User: The target is a YhbY family RNA-binding protein from Ferrovum.

Target sequence: MVPVVVPPLKLPEMGATLELTVAERVRLRQEAHRLNPVVLMGQSGMTEALLLEIERALRAHGLIKVKASGVDTVEARSALANILTQRLSAASVQQIGKILVLYRPR

Starting nanobody: EVKLVESGGGLVQPGGSLRLSCAASGFTISNYVTGWYRQTPGKQRDLVADILFDGNPNYGDSVKGRFTISRDNTKNTVYLQMNSLKPEDTAVYYCAALRVAPGSSLYWGQGTQVTVSS

Co-folded model of the target and the binder:
Amino acid sequence: MVPVVVPPLKLPEMGATLELTVAERVRLRQEAHRLNPVVLMGQSGMTEALLLEIERALRAHGLIKVKASGVDTVEARSALANILTQRLSAASVQQIGKILVLYRPR
Amino acid sequence: EVKLVESGGGLVQPGGSLRLSCAASGFTISNYVTGWYRQTPGKQRDLVADILFDGNPNYGDSVKGRFTISRDNTKNTVYLQMNSLKPEDTAVYYCAALRVAPGSSLYWGQGTQVTVSS
Repeated sequence: MVPVVVPPLKLPEMGATLELTVAERVRLRQEAHRLNPVVLMGQSGMTEALLLEIERALRAHGLIKVKASGVDTVEARSALANILTQRLSAASVQQIGKILVLYRPR
Repeated sequence: EVKLVESGGGLVQPGGSLRLSCAASGFTISNYVTGWYRQTPGKQRDLVADILFDGNPNYGDSVKGRFTISRDNTKNTVYLQMNSLKPEDTAVYYCAALRVAPGSSLYWGQGTQVTVSS
């Protein structure tokens, strides 16, 4: 892995969903196409451990896929994405089946 | 049978207060992420506040400092204390409960109207 000099990441503030421009959203969707899920939900439910796992993934990768296998409806997955992005100061880029595509600048 | 019943909505003057209640039956509310959403005509439901299994609350920016979510596990009920109400808080308020586990579900109440007007 090539070392990257990255400006200090903005720490998430509780209750602040990240806003994306149209151009950013398009670019992120294109980038996400190639990714595999790095967080697999299903067994643990909505716990602090899950939030910490997603936080670590966002810090490491910026753009991630979370597989929400146990969340059976589009509506429930949208509610989950809303909760996650607000709590983690992230953006929801896309929902593909049971996969949530989340983004926060590293 | 799973049911969420909201109460406490109404008409109030700007600067006033209301307390919404959401009584859950047919499931244990502390096993769900529960919260309050609001909706104005022509818009999607916006998250107002939620509370995790451990009682950890979170708020939308527009209501932070004015609204307080709480949960009483002995009454299986979630509350939203709304202070310093503004006309822009006018909406239908919905209680929701989300189970994020295999066989997960999202339950909604019927909604309660909050109107903030002179």

All structures and changes in binding here are computed, not measured.

The binder's Asp50, in CDR2, forms a salt bridge with target Arg87. Explain whether the D50N variant gains or loses affinity compared with the starting design.

Expert: It loses predicted affinity, so the start remains the incumbent. The variant has no reliable modelled pose, but asparagine keeps aspartate's shape without its charge, which suggests that the salt bridge matters.

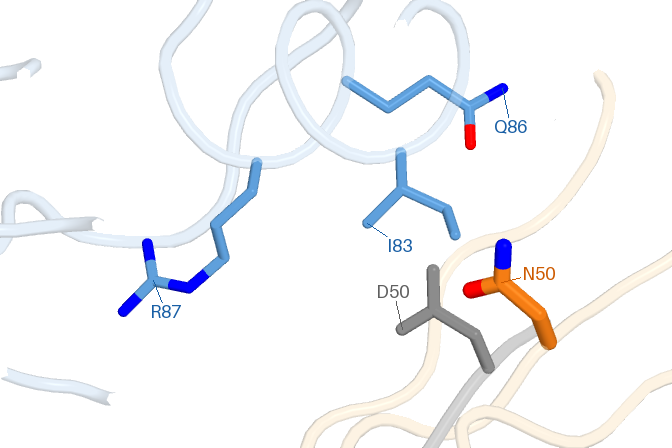
D50N near target Ile83, Gln86 and Arg87, with the old side chain gray, the new one orange and target residues blue. Throughout, dashed lines are the polar contacts of just the one model drawn; a bond that most other predictions lack is treated as absent in the text.

User: Leu106, in CDR3, rests against Glu75, Ala76 and Ala79 on a target helix. Good or bad for binding: L106W?

Expert: Very bad, by prediction. Where this variant sits is uncertain; tryptophan may be too bulky to lie as close to the helix as leucine does.

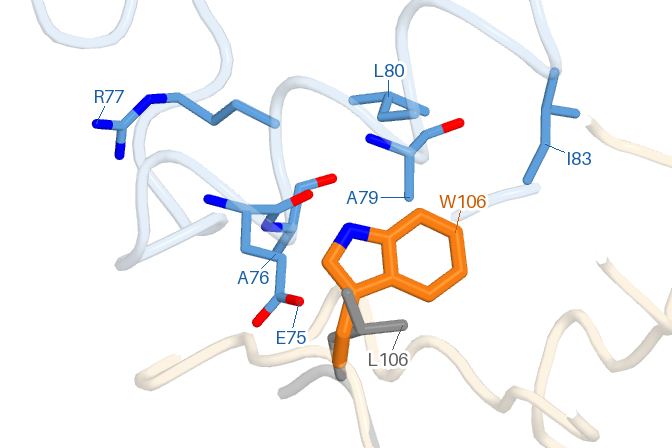
L106W laid onto the incumbent's pose, near target Glu75, Ala76, Ala79 and Leu80.

User: Phe53, in CDR2, contacts Met46 and Thr47 in a target loop. Does F53V weaken the interaction?

Expert: No, the modelled interaction tightens, and this becomes the incumbent. Val53 makes a backbone-to-backbone hydrogen bond with target Met46, and binder Asp54 gains contact with target Thr47. The smaller side chain probably lets the loops approach more closely.

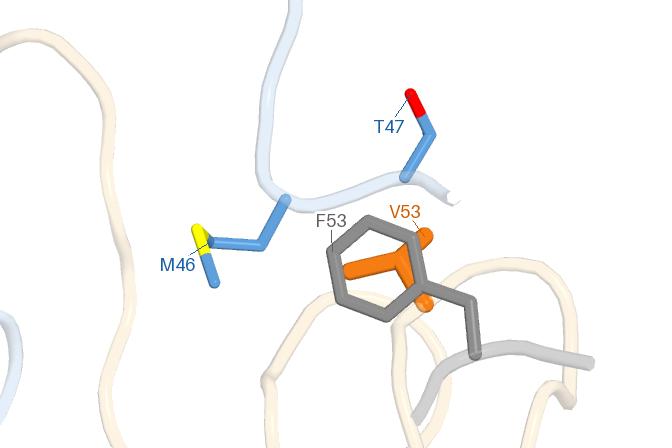
F53V beside target Met46 and Thr47.

User: In CDR2, Asp54 touches target Thr47 and hydrogen-bonds to the Glu48 backbone, while Pro57 grazes target Arg87. Assume D54R/P57T is introduced. Is binding predicted to drop?

Expert: No, it's predicted to rise, and both replacements carry forward. Arg54 only brushes target Glu48, and Thr57 target Arg87. Binder Asn56, Val100 and Ala101 gain contacts with target Glu48, Gly45 and Gln43, respectively, although Val53 loses its hydrogen bond. Removing a negative charge near Glu48 or freeing the backbone from proline could help, but the pair doesn't separate these effects.

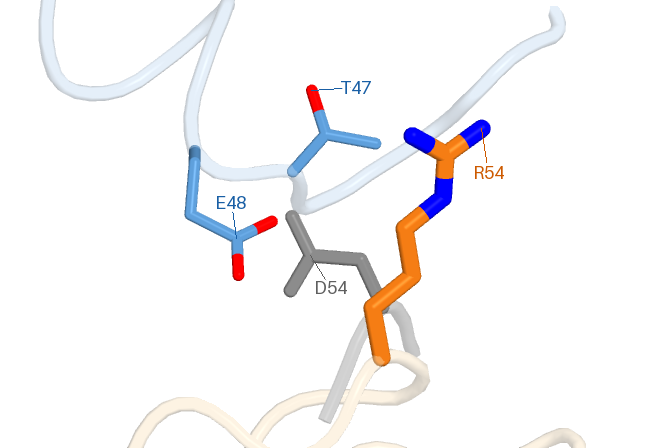
D54R beside target Thr47 and Glu48.

User: In CDR3, Val100 nestles among target Met41, Gly45, Met46 and Val71, and Leu106 meets target Glu75, Ala76 and Ala79. What's the verdict on V100L/L106F?

Expert: Unfavourable, with much weaker predicted binding. The binder shifts, putting Leu100 against target Gln43, Gly45 and Gly70, and Phe106 against target Leu80 and Ile83. Binder Val33 loses target Met46, and binder Leu52 loses target Arg87. Either larger side chain could be spoiling a close fit.

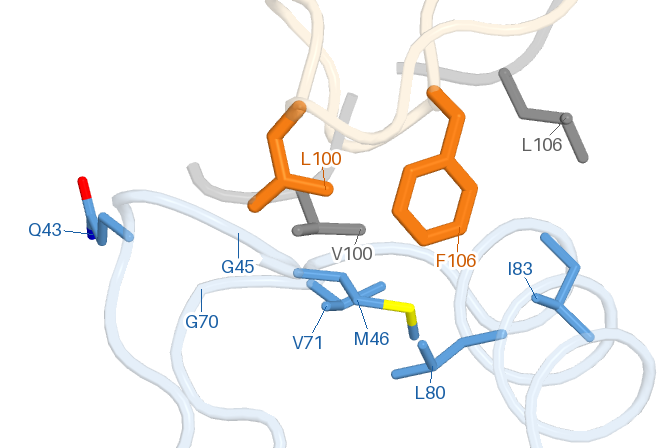
V100L/L106F with target Gln43, Gly45, Gly70, Leu80 and Ile83.

User: Thr57 grazes target Arg87, and Pro102 in CDR3 grazes target Gln43. Would T57Y/P102S be worth keeping for binding purposes?

Expert: Not especially; predicted binding barely changes, and the incumbent stays. Both new residues keep those marginal contacts, while binder Ala101 loses its packing against Gln43. These side chains seem peripheral.

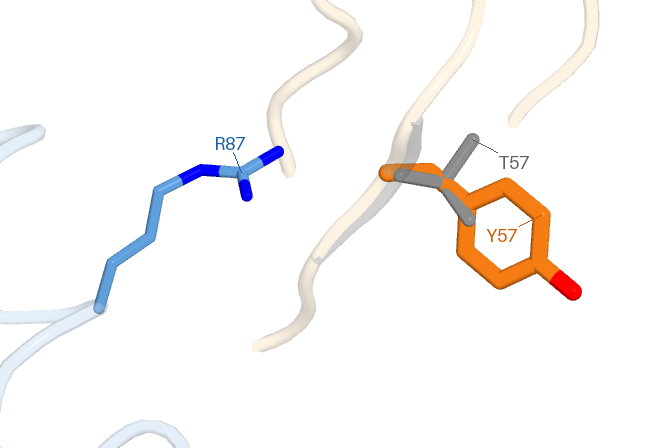
T57Y beside target Arg87.

User: Arg54 just reaches target Glu48, and Leu106 lies on target Glu75, Ala76 and Ala79. Explain whether R54Q/L106F gains or loses affinity compared with the incumbent.

Expert: It loses a great deal of predicted affinity. Gln54 has no lasting target contact, and Phe106 touches the same residues as leucine, so the contacts don't explain the loss. The earlier aromatic replacements at 106 cast suspicion on phenylalanine without isolating it.

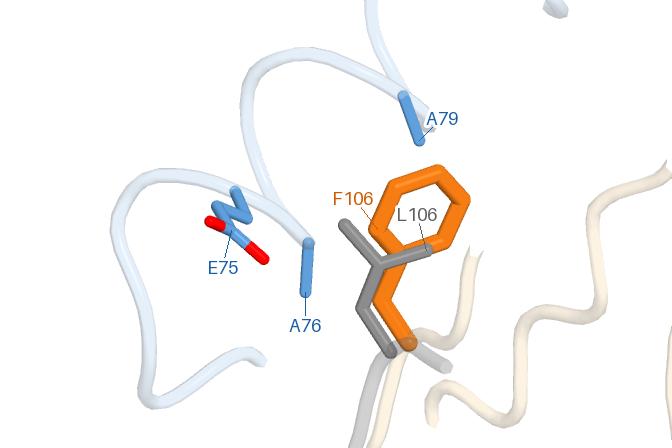
L106F beside target Glu75, Ala76 and Ala79.

User: Asp50 pairs with target Arg87, while Arg54 skims target Glu48. Good or bad for binding: D50G/R54Y?

Expert: Predicted to be very bad, with no dependable structure of the complex. Glycine cannot form the salt bridge, a likely cause given D50N, though Tyr54 may contribute.

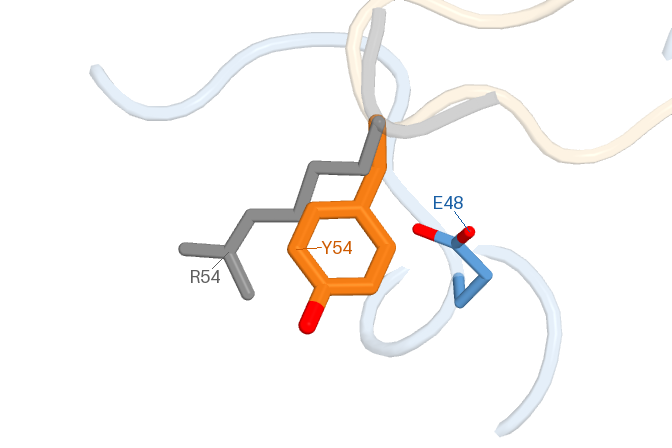
R54Y laid onto the incumbent's pose, near target Glu48.

User: In CDR2, Leu52 contacts target Glu48 and Arg87, and Asn58 also leans on that arginine. Does L52Y/N58D weaken the interaction?

Expert: Yes, it greatly weakens the predicted interaction, and the new contacts are uncertain. Tyrosine may crowd the site, or a second carboxylate may disturb the pairing of binder Asp50 with Arg87.

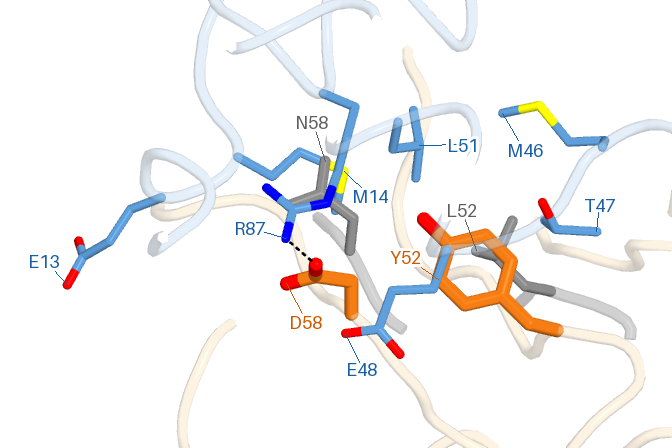
L52Y/N58D with target Met46, Glu48, Leu51 and Arg87.

User: Ser104, in CDR3, hydrogen-bonds to the backbone of target Gly70 and Asp72 and touches Val71 between them. Assume S104W is introduced. Is binding predicted to drop?

Expert: Yes, it's predicted to drop sharply, and no trustworthy pose emerges. Serine's small hydroxyl suits a close approach to a loop backbone; tryptophan probably both breaks those bonds and lacks room.

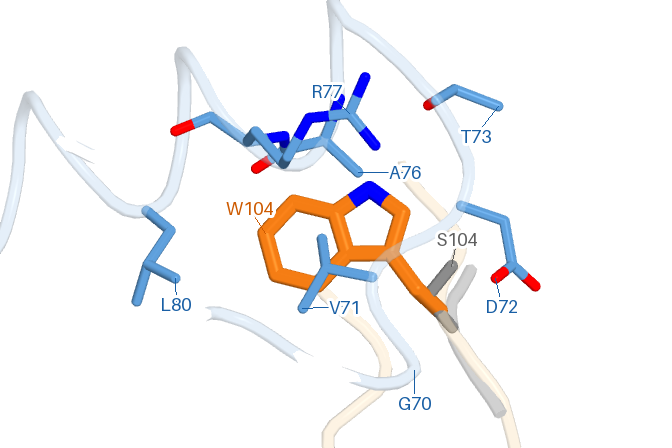
S104W laid onto the incumbent's pose, near target Gly70, Val71 and Asp72.

User: Ser104 holds that target loop, and Leu106 covers target Glu75, Ala76 and Ala79. What's the verdict on S104G/L106D?

Expert: Unfavourable, with far weaker computed binding and no settled placement. Glycine removes the hydroxyl, while aspartate would bring a negative charge to a largely nonpolar patch beside Glu75. Either could be responsible.

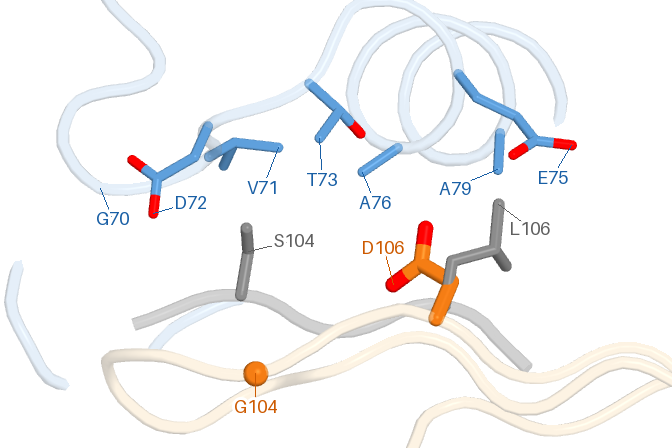
S104G/L106D laid onto the incumbent's pose, near target Gly70, Asp72, Glu75 and Ala79.

User: Asn58 leans on target Arg87, and Pro102 brushes target Gln43. Would N58G/P102S be worth keeping?

Expert: Yes, predicted binding improves, and both replacements join the incumbent. Gly58 and Ser102 only graze those same partners, but the backbone of binder Thr57 gains a hydrogen bond to Arg87. Glycine may let the backbone settle around the arginine. P102S appears earlier in a neutral pair, which points toward N58G without proving it.

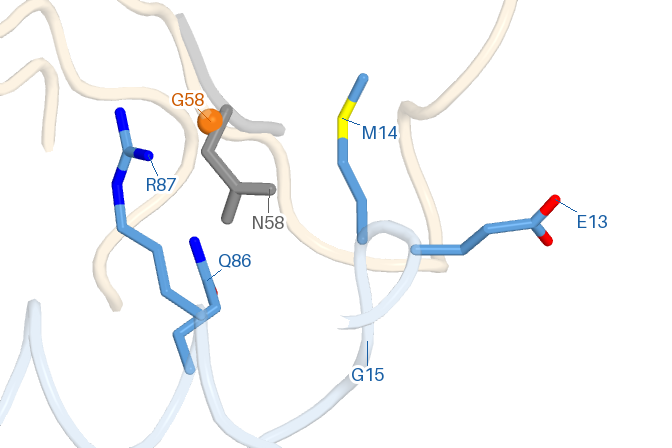
N58G with target Met14, Gly15, Gln86 and Arg87.

User: Leu52 now contacts target Met46, Glu48 and Arg87, while Ala101 in CDR3 skims target Gln43, Ser44 and Gly45. Explain whether L52N/A101Q gains or loses affinity.

Expert: It loses predicted affinity by a wide margin and cannot be placed reliably. Polar asparagine may give up leucine's nonpolar packing, or glutamine may crowd the target loop.

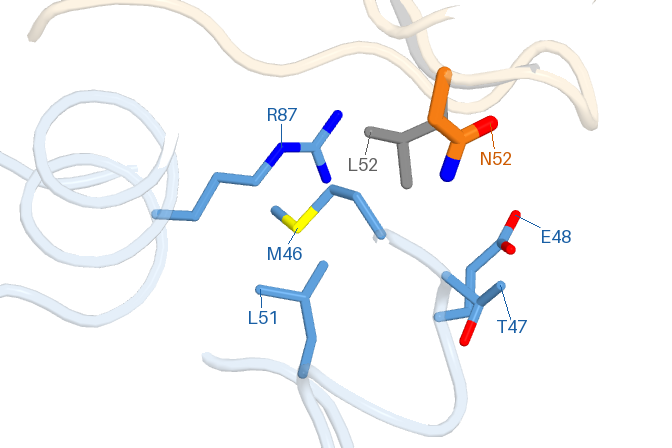
L52N laid onto the incumbent's pose, near target Met46, Glu48 and Arg87.

User: Neither Thr34 in CDR1 nor Val53 in CDR2 consistently touches the target in the incumbent. Good or bad for binding: T34S/V53T?

Expert: Neither good nor bad in the predictions, so the incumbent stays. Neither new residue makes lasting contact, which probably explains the tolerance. Target Glu48 gains a hydrogen bond from binder Asn56 and loses contact with binder Leu52.

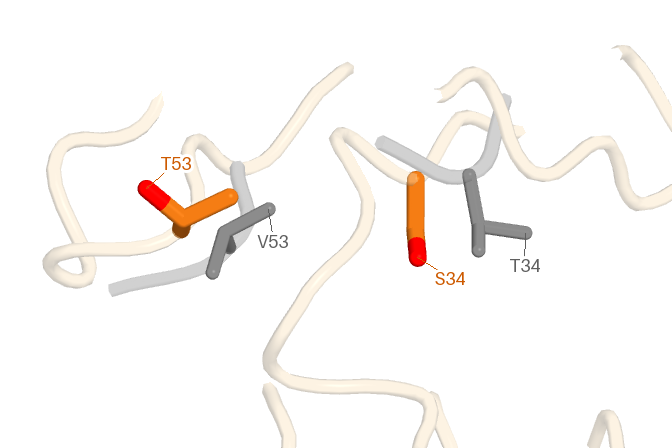
T34S/V53T, with no target residue close enough to draw.

User: Val33, in CDR1, sits against target Met46, and Leu106 against target Glu75 and Ala79. Does V33Y/L106R weaken the interaction?

Expert: Yes, the modelled interaction is far weaker. Tyr33 contacts target Met46 and Ile83, while Arg106 keeps only Ala79 and makes no salt bridge with Glu75. The binder shifts, and target Arg87 loses its packing with Leu52 and its hydrogen bond to the Asn56 backbone. Added bulk at either position may pull CDR2 out of place.

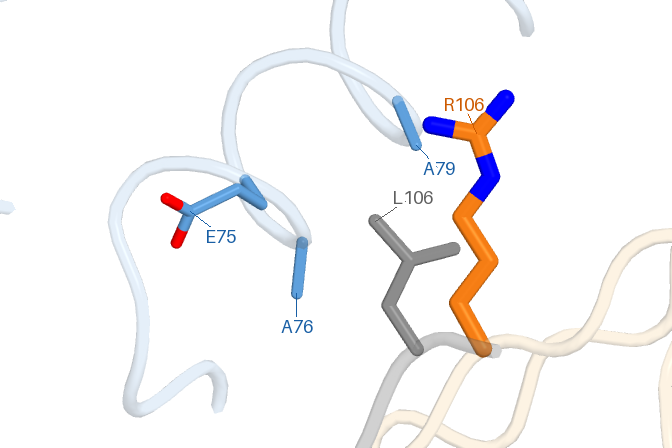
L106R beside target Glu75, Ala76 and Ala79.

User: Gly58 lightly touches target Arg87. Assume G58E is introduced. Is binding predicted to drop?

Expert: Yes, it's predicted to drop steeply, and the pose is unresolved. Although glutamate can pair with arginine, here it may crowd the site or repel binder Asp50. The loss with L52Y/N58D is also consistent with an acid being unwelcome here.

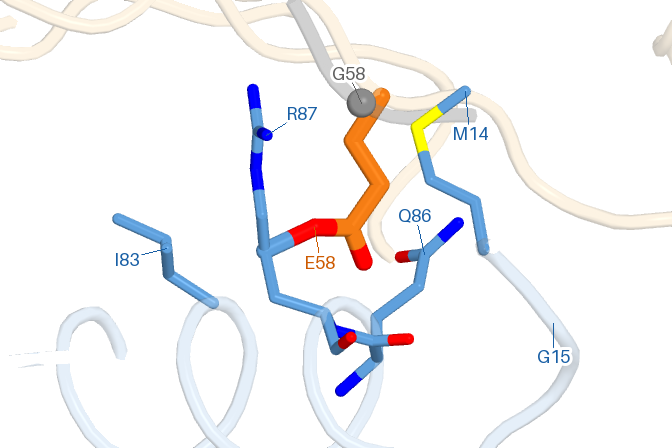
G58E with target Met14, Ile83, Gln86 and Arg87.

User: Asp50 now touches target Ile83 as well as pairing with Arg87. What's the verdict on D50K?

Expert: Strongly unfavourable for predicted binding, with no credible pose. Lysine would face Arg87 with a like charge. Every variant that removes Asp50 fares worse, supporting a need for its negative charge.

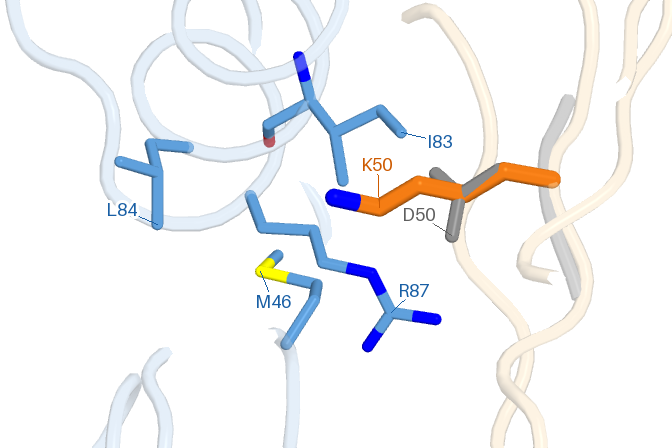
D50K laid onto the incumbent's pose, near target Met46, Ile83, Leu84 and Arg87.

User: Arg54 makes only glancing contact with target Glu48. Would R54D, restoring the starting residue, be worth keeping?

Expert: Not especially; predicted binding barely changes, and Arg54 stays. Asp54 again touches target Thr47 and hydrogen-bonds to the Glu48 backbone, while binder Leu52 trades Glu48 for target Thr47 and Leu51. Either charge is tolerated in this setting, so the gain from D54R/P57T cannot simply be credited to charge reversal.

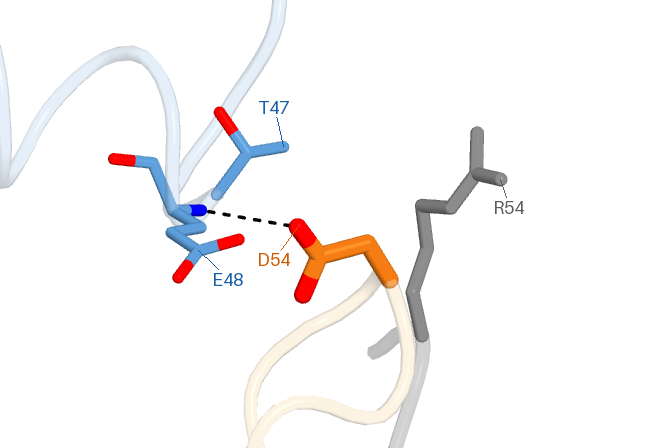
R54D beside target Thr47 and Glu48.

User: Which design ranks best overall?

Expert: The incumbent carrying F53V/D54R/P57T/N58G/P102S. Its predicted binding is far better than the start's, and its interface is modelled with confidence.

Its sequence: EVKLVESGGGLVQPGGSLRLSCAASGFTISNYVTGWYRQTPGKQRDLVADILVRGNTGYGDSVKGRFTISRDNTKNTVYLQMNSLKPEDTAVYYCAALRVASGSSLYWGQGTQVTVSS

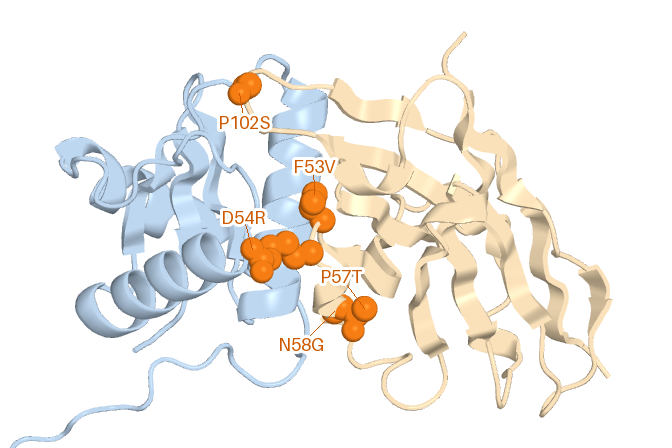
The whole final complex, with the target pale blue, the binder pale orange and side chains that differ from the start as orange spheres.

User: What does this target want from a binder?

Expert: The predictions favour a CDR2 arranged around target Arg87: a negative charge at binder position 50, leucine packing at 52, and hydrogen bonds from Asn56 and the backbone at 57. Valine beats phenylalanine at 53, and glycine appears to suit 58.

In CDR3, they favour modest aliphatic side chains, with Val100 against target Met41, Met46 and Val71, and Leu106 on the helix at target Ala79. Binder Leu98 shares that helix, though no variant tests it. Position 104 appears to need a small hydrogen-bonding residue such as serine.

Binder positions 34, 54, 57 and 102 seem more forgiving. The predictions argue against removing Asp50, placing an acid at 58, or putting tryptophan at 104 or 106. Less certainly, because the replacements come in pairs, they also disfavour extra bulk at 33 or 100, tyrosine or asparagine at 52, and phenylalanine or a charge at 106.